# Reshaping a minibinder against phage baseplate assembly protein V

The starting design was a helical minibinder of 82 residues, modelled with its second and third helices lying against phage baseplate assembly protein V from Oscillospiraceae.

Target sequence: MGNEIRLGKVSAVDHPAGMVRVVYHEKDDDVTRMIPILSTVFSGVYSMPEVGDQVLVLHLSNGTEAGVVLGRPWSEKTKPPEGAEKLYRLDMDRAPGVAMVRYDGKAKDLTIHCDGTLNITAGGAITINGKTIDLN

Starting binder: HDFAGLTDEERDARIEAGFERLTRILAEYEKEPGDLSELNRQLADIAAEILEGFLTRPPTINQREKYLKIVNAIAEFIRRNQ

In silico complex, binder last:
Amino acid sequence: MGNEIRLGKVSAVDHPAGMVRVVYHEKDDDVTRMIPILSTVFSGVYSMPEVGDQVLVLHLSNGTEAGVVLGRPWSEKTKPPEGAEKLYRLDMDRAPGVAMVRYDGKAKDLTIHCDGTLNITAGGAITINGKTIDLN
Amino acid sequence: HDFAGLTDEERDARIEAGFERLTRILAEYEKEPGDLSELNRQLADIAAEILEGFLTRPPTINQREKYLKIVNAIAEFIRRNQ
């Protein structure tokens, strides 16, 4: 009875709890308890998988019921929207480019885009400095 | 395991060593395949140690990049051997 890493599919999502159930079809449809998604320790990034997503799960001692989701790996079915050296990209929507922050390290270009509303608020000053500032 | 009492530098070094071990174990298996159950246990034990380290010290940017690479590598390994 030791630690184990398995690759399974999300069968249910508990959004308020930040937890999922994972099924292992190759193990006679064995299922987990609701188990947490790994979040950052500081700020708590909230990004839940969807039912059907493939996830890598770390199971801690005493069987396959308890564990933590380590992440959702890329695959032939789930490719990154783009990949390149010195590229950093965060998509907040499943559809690429709908809401994103993107840094092109070769051009030194930072892009923040949202198809909908973008709100920027501060409890203190907001300072905007550029060579030019286009407002329309 | 015993991250208590370590400096931040010592914690980072231990986490970095964990990533190096994961990479090495996967590379060694590629050259000389062995017991898949034992390999899986070794990967899981090291991953658990790295996660315990993250509970005491958040990952650096480089550690986050290594984490993503390792998650993808382990997933690919499992797919090939299922």

On the second helix, Asn40, Ala44 and Asp45 met the target's Asn3 to Ile5 stretch, while Leu51 rested on its Leu38 and Leu70. The third helix covered the target's strand residues Leu7, Leu56 and Leu70 and reached its Pro73 to Ser75 loop.

All structures and binding effects here were computed, and would need confirming by experiment. Each step made several replacements in the template, meaning the best binder so far, and was judged against it.

## Step 1: Asn40→Asp + Asp45→Arg + Leu55→Phe

These replacements were expected to weaken binding greatly, and the variant had no reliable pose. Asn40 had hydrogen-bonded to the backbone of target Ile5, and Asp45 to target Asn3. Aspartate lacks asparagine's donor group, and arginine reverses the charge at 45, so either bond could have suffered. Leu55 had only grazed target Val41.

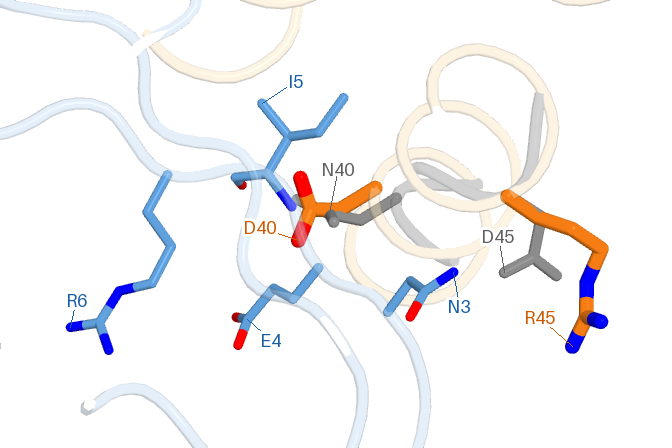
Asn40→Asp and Asp45→Arg overlaid on the template's pose near target Asn3 to Arg6, with old side chains gray, new ones orange and target residues blue. Each close-up shows one of several predicted models, with close polar atoms joined by dashes; the text follows the consensus of the predictions, so the two can differ.

## Step 2: Ala44→Leu + Tyr67→Gln + Asn72→Ser

This variant lost much of its predicted affinity and found no convincing placement. Ala44 had nestled against target Asn3, Glu4 and Ile5, where leucine may not fit. The other replacements removed a ring that touched target Leu38 and Leu70, and shortened a side chain bonded to the backbone of target Trp74.

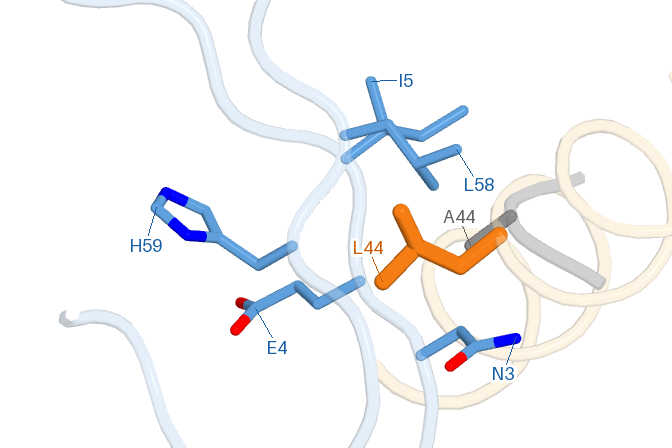
Ala44→Leu superimposed on the template's pose, beside target Asn3, Glu4, Ile5 and Leu58.

## Step 3: Asn40→Ile + Leu55→Lys

The modelled hold on the target became far looser, with no dependable pose. Isoleucine's side chain cannot hydrogen-bond to the backbone of target Ile5 as Asn40 had. Lysine also put a charge near the hydrophobic target Val41, so both replacements were suspects.

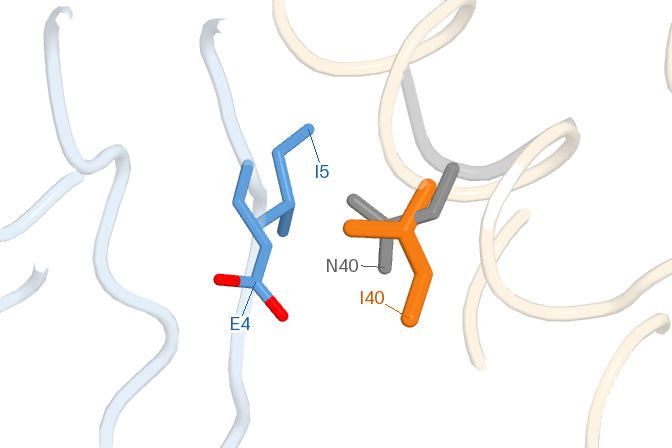
Asn40→Ile placed on the template's pose, next to target Glu4 and Ile5.

## Step 4: Arg41→Thr + Tyr67→Leu + Ile74→Tyr

Binding was predicted to weaken sharply, and the binder's position became uncertain. Leucine could not reproduce Tyr67's hydrogen bond to the backbone of target Leu70. Ile74 had sat against target Ile5 and Leu56, where tyrosine might be too bulky. Arg41 had merely brushed target Asn3.

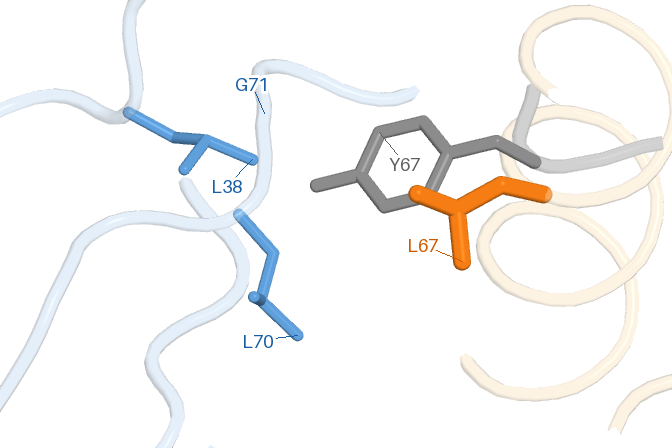
Tyr67→Leu overlaid on the template's pose, with target Leu38, Leu70 and Gly71.

## Step 5: Asn40→Phe + Leu51→Ile + Ala75→Lys

The variant suffered a large drop in computed affinity and lacked a trustworthy pose. Phenylalanine removed the amide that bonded to target Ile5, and lysine put a long, charged chain where Ala75 had met target Pro73. Isoleucine kept position 51 hydrophobic beside target Leu38 and Leu70, chemically the mildest change.

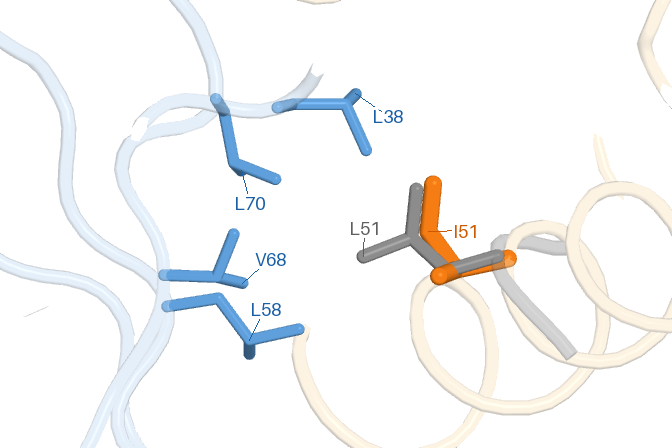
Leu51→Ile superimposed on the template's pose, among target Leu38, Leu58, Val68 and Leu70.

## Step 6: Phe54→Tyr + Ala75→Arg + Arg79→Lys

The predicted grip was much looser, and no clear binding arrangement emerged. Arg79 had lain against target Leu7 and Ser75 while hydrogen-bonding to Gln54 and the Trp74 backbone. Lysine keeps the charge but lacks the broad head group suited to such bridging. Arginine at 75 may also have crowded target Pro73, whereas Phe54 had hardly touched the target.

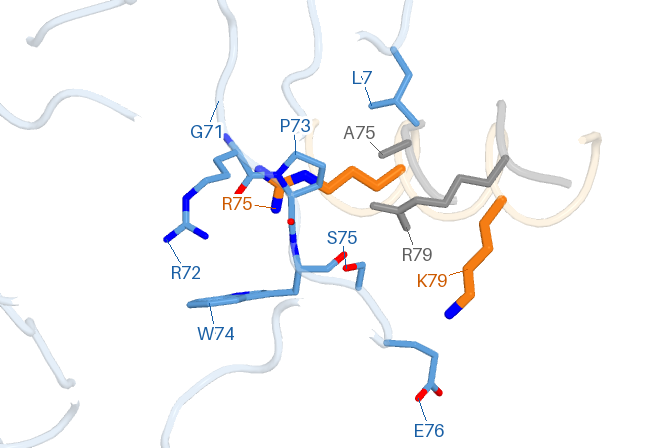
Ala75→Arg and Arg79→Lys placed on the template's pose, near target Leu7, Pro73, Trp74 and Ser75.

## Step 7: Asn40→Met + Leu55→Val

This pair was expected to weaken binding, though the complex kept a usable pose. Met40 only skimmed target Ile5, without the backbone hydrogen bond, and Val55 grazed target Phe42 in place of Val41.

Elsewhere, binder Pro59 and Arg64 reached target Thr40, and binder Val71 reached target Gly71. Meanwhile Leu51 left target Leu70, and Ile78 left target Ile5. The binder seemed to have shifted, with the new contacts failing to repay the losses.

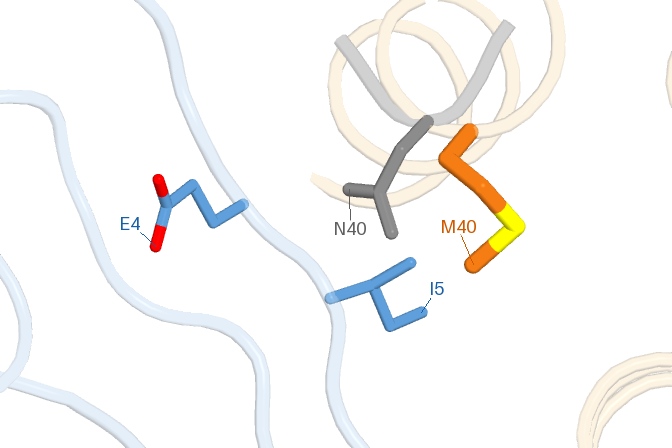
Asn40→Met beside target Glu4 and Ile5.

## Step 8: Asn40→Leu + Val71→Ile + Arg79→His

The variant's predicted affinity fell steeply, leaving no credible pose. Leucine gave up the hydrogen bond to target Ile5, and histidine was probably too short to span target Gln54 and Trp74 as Arg79 had. Isoleucine added bulk where Val71 had touched target Leu56.

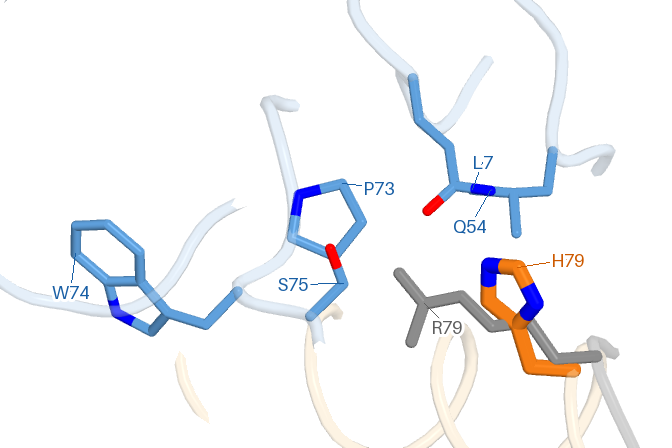
Arg79→His with target Leu7, Gln54, Pro73, Trp74 and Ser75.

## Step 9: Glu65→Gln + Tyr67→His

The modelled hold became tighter, and this variant became the template. Glu65 had made no consistent contact, but neutral Gln65 settled against target Tyr88. His67 kept the hydrogen bond to the backbone of target Leu70 while giving up tyrosine's packing on Leu38 and Leu70.

Binder Val71 now also met target Leu70, Gly71 and Pro73, although Asn40 stopped packing on target Ile5 and Leu51 left target Leu70. The smaller ring may have let the third helix sit closer, but neither replacement was tested alone.

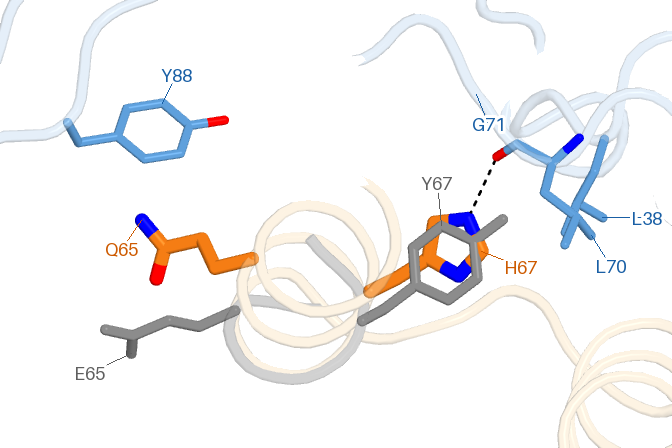
Tyr67→His and Glu65→Gln with target Leu38, Leu70, Gly71 and Tyr88.

## Step 10: Ile61→Leu + Gln63→His

These replacements were predicted to weaken binding substantially. Ile61 had lightly touched target Tyr88, whereas Leu61 made no lasting contact, and position 63 made none before or after. Binder Gln65 also lost target Tyr88, and Ile78 lost target Arg6, though Asn40 regained its packing on target Ile5. Losing Tyr88 may have mattered, but the contacts hardly explained so large a drop.

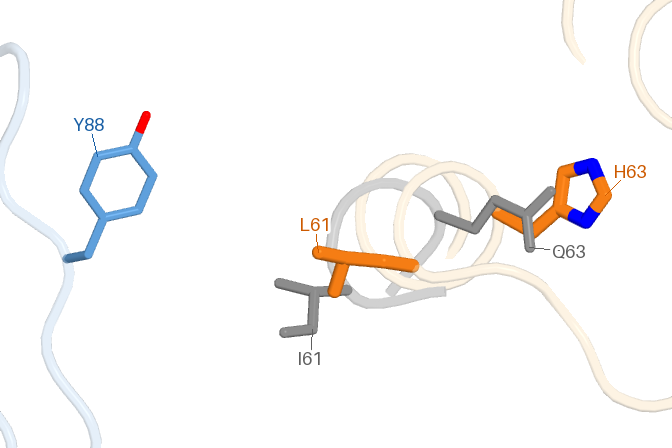
Ile61→Leu and Gln63→His with target Tyr88.

## Step 11: Asp45→Leu + Asn72→Ser

This variant lost a great deal of computed affinity and could not be placed reliably. Leucine could not continue Asp45's hydrogen bond to target Asn3. Asn72 had lain against target Pro73 and Trp74 and bonded to the latter's backbone, a reach that serine probably lacked.

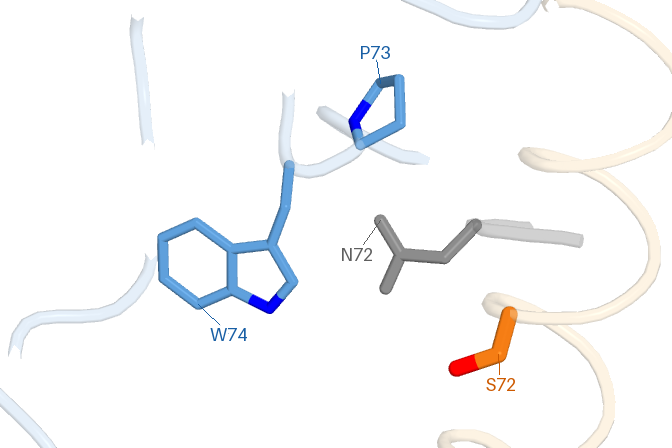
Asn72→Ser overlaid on the template's pose, beside target Pro73 and Trp74.

## Step 12: Arg41→Ile + Leu43→Arg + Pro58→Leu

The predicted hold was far looser, with no settled pose. The original residues had only brushed the target, at Asn3, Ile5 and Ser43 respectively, so lost contacts explained little. Charging a hydrophobic helix position or removing a loop proline may instead have disturbed the binder's own shape.

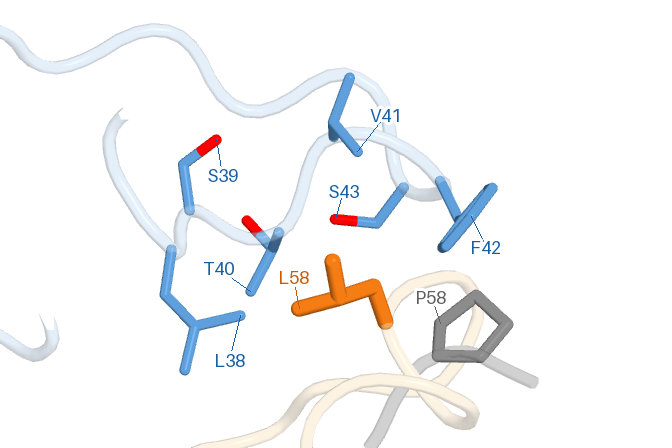
Pro58→Leu superimposed on the template's pose, along target Leu38 to Ser43.

## Step 13: Leu55→Ser + His67→Ile + Val71→Met

Binding was expected to become much weaker. Ile67 lost histidine's bond to the backbone of target Leu70 and had no stable contact left. Met71 kept target Leu56, Leu70 and Gly71 but lost Pro73, while Ser55 gained only a faint touch on target Phe42. Binder Gln65 and Arg79 also came away from target Tyr88 and Ser75 respectively, suggesting a less well seated third helix.

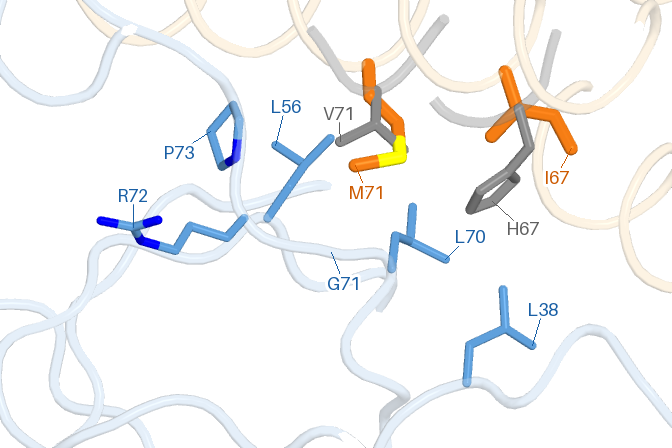
Val71→Met and His67→Ile with target Leu38, Leu56, Leu70, Gly71 and Pro73.

## Step 14: Glu30→Gln + Asn72→Ser + Ala75→Met

The variant showed a large predicted loss of affinity and no well-defined pose. Serine again shortened the side chain bonded to target Trp74. Ala75 had fitted against target Leu7 and Pro73, and like lysine and arginine earlier, methionine may have been too large there. Glu30, on the first helix, had no regular target contact.

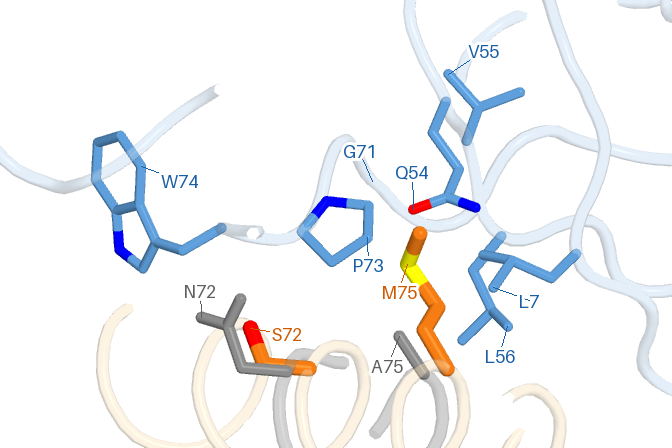
Ala75→Met and Asn72→Ser placed on the template's pose, near target Leu7, Leu56, Pro73 and Trp74.

## Step 15: Asn40→His + Pro59→Lys

The computed grip loosened greatly, and the pose became unreliable. Histidine can form hydrogen bonds, but its ring may not match the geometry of Asn40's amide at the backbone of target Ile5. Pro59 had only grazed target Thr40, though replacing it could have relaxed the binder's loop.

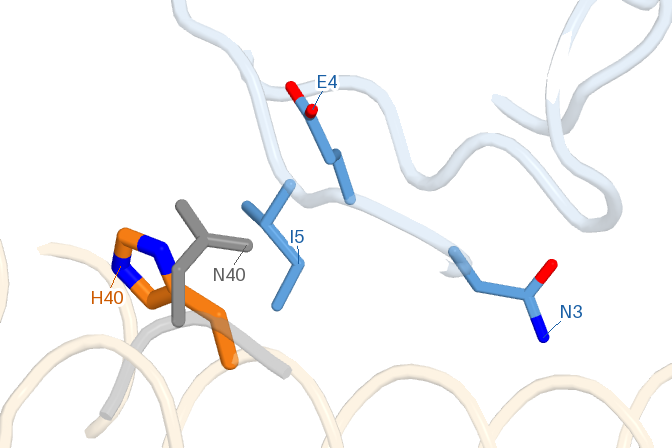
Asn40→His beside target Asn3, Glu4 and Ile5.

## Step 16: Leu51→Asp + Leu55→Lys + Arg79→Met

This set was predicted to weaken binding severely, and gave no trustworthy complex. Aspartate put a charge where Leu51 had touched the hydrophobic target Leu38. Methionine could mimic Arg79's stalk against target Leu7, but not its bonds to target Gln54 and Trp74. Leu55 had no persistent contact in this template.

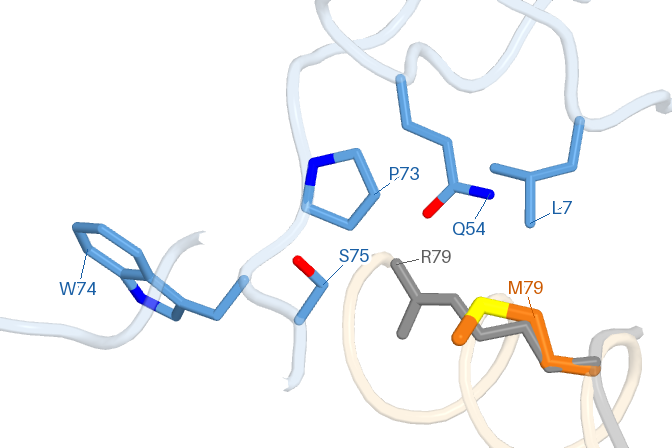
Arg79→Met overlaid on the template's pose, with target Leu7, Gln54, Trp74 and Ser75.

## Step 17: Asp45→Asn + Val71→Ile

The variant lost predicted affinity despite conservative changes. Asn45 retained the hydrogen bond to target Asn3, and Ile71 kept target Leu56, Leu70 and Pro73 while losing Gly71. The extra carbon may have spoiled a close fit, or the missing charge at 45 may have mattered.

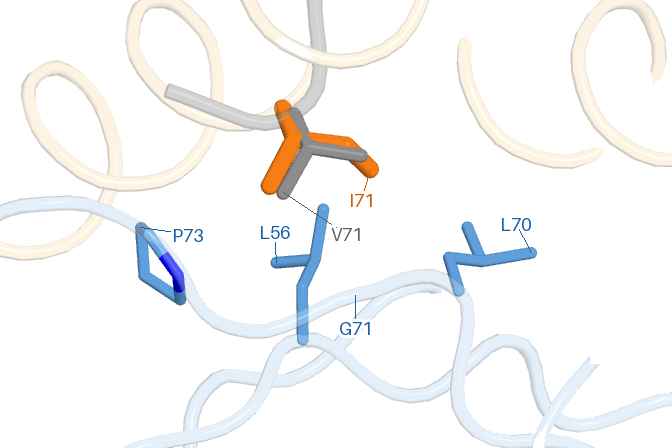
Val71→Ile among target Leu56, Leu70, Gly71 and Pro73.

## Step 18: Lys31→Ala + Leu51→Val + Phe77→Leu

The modelled hold became tighter, and these replacements were kept. Val51 touched target Leu38 just as leucine had, and positions 31 and 77 had no steady contact before or after. The gains appeared elsewhere, as binder Asn40, Phe54 and Ile61 packed against target Ile5, Phe42 and Tyr88 respectively. Smaller side chains may have let the helices settle differently, but no single replacement could be credited.

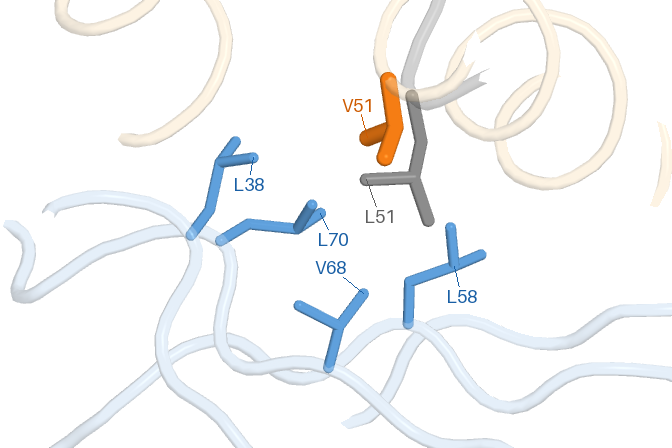
Leu51→Val among target Leu38, Leu58, Val68 and Leu70.

## The resulting design

The best design overall came from step 18 and carried Lys31→Ala + Leu51→Val + Glu65→Gln + Tyr67→His + Phe77→Leu. It was predicted to bind far better than the starting design, with a confidently modelled interface.

Final binder: HDFAGLTDEERDARIEAGFERLTRILAEYEAEPGDLSELNRQLADIAAEIVEGFLTRPPTINQRQKHLKIVNAIAELIRRNQ

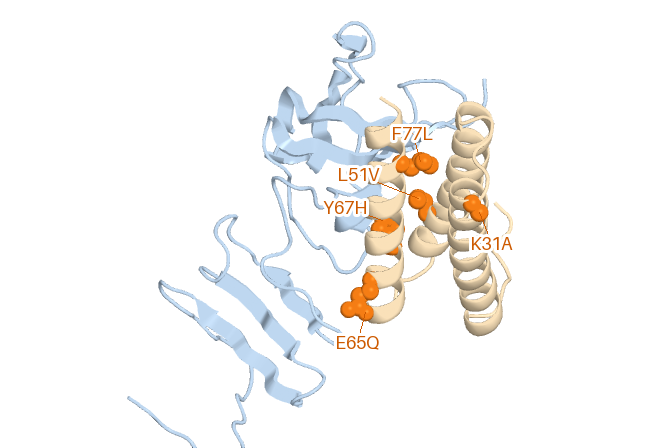
The whole final complex, with the target pale blue, the binder pale orange and side chains that differ from the start as orange spheres.

## What this target wants

The predictions favored polar side chains able to reach the target's backbone: binder Asn40 to Ile5, His67 to Leu70, Asn72 to Trp74 and, in the final model, Gln65 to Leu87. Binder Arg79 bridged target Gln54 and Trp74, while Asp45 and Gln82 bonded to target Asn3 and Glu26.

Between these anchors, the models favored compact hydrophobic residues. Binder Ala44 sat against target Asn3 to Ile5, and Val51 against target Leu38. Val71, Ile74, Ala75 and Ile78 covered the surface formed by the target's Ile5, Leu7, Leu56, Leu70 and Pro73. Binder Phe54, Pro58 and Pro59 gathered around target Phe42, and Ile61 met target Tyr88.

The predictions disfavored variants that replaced Asn40, Asp45, Asn72 or Arg79, enlarged positions 44, 71, 74 or 75, put leucine or isoleucine at 67, charged position 51 or removed either loop proline. Because replacements always came in groups, these patterns are inferences about each position. Together, they favored keeping the hydrogen bonds and fitting modest side chains around them.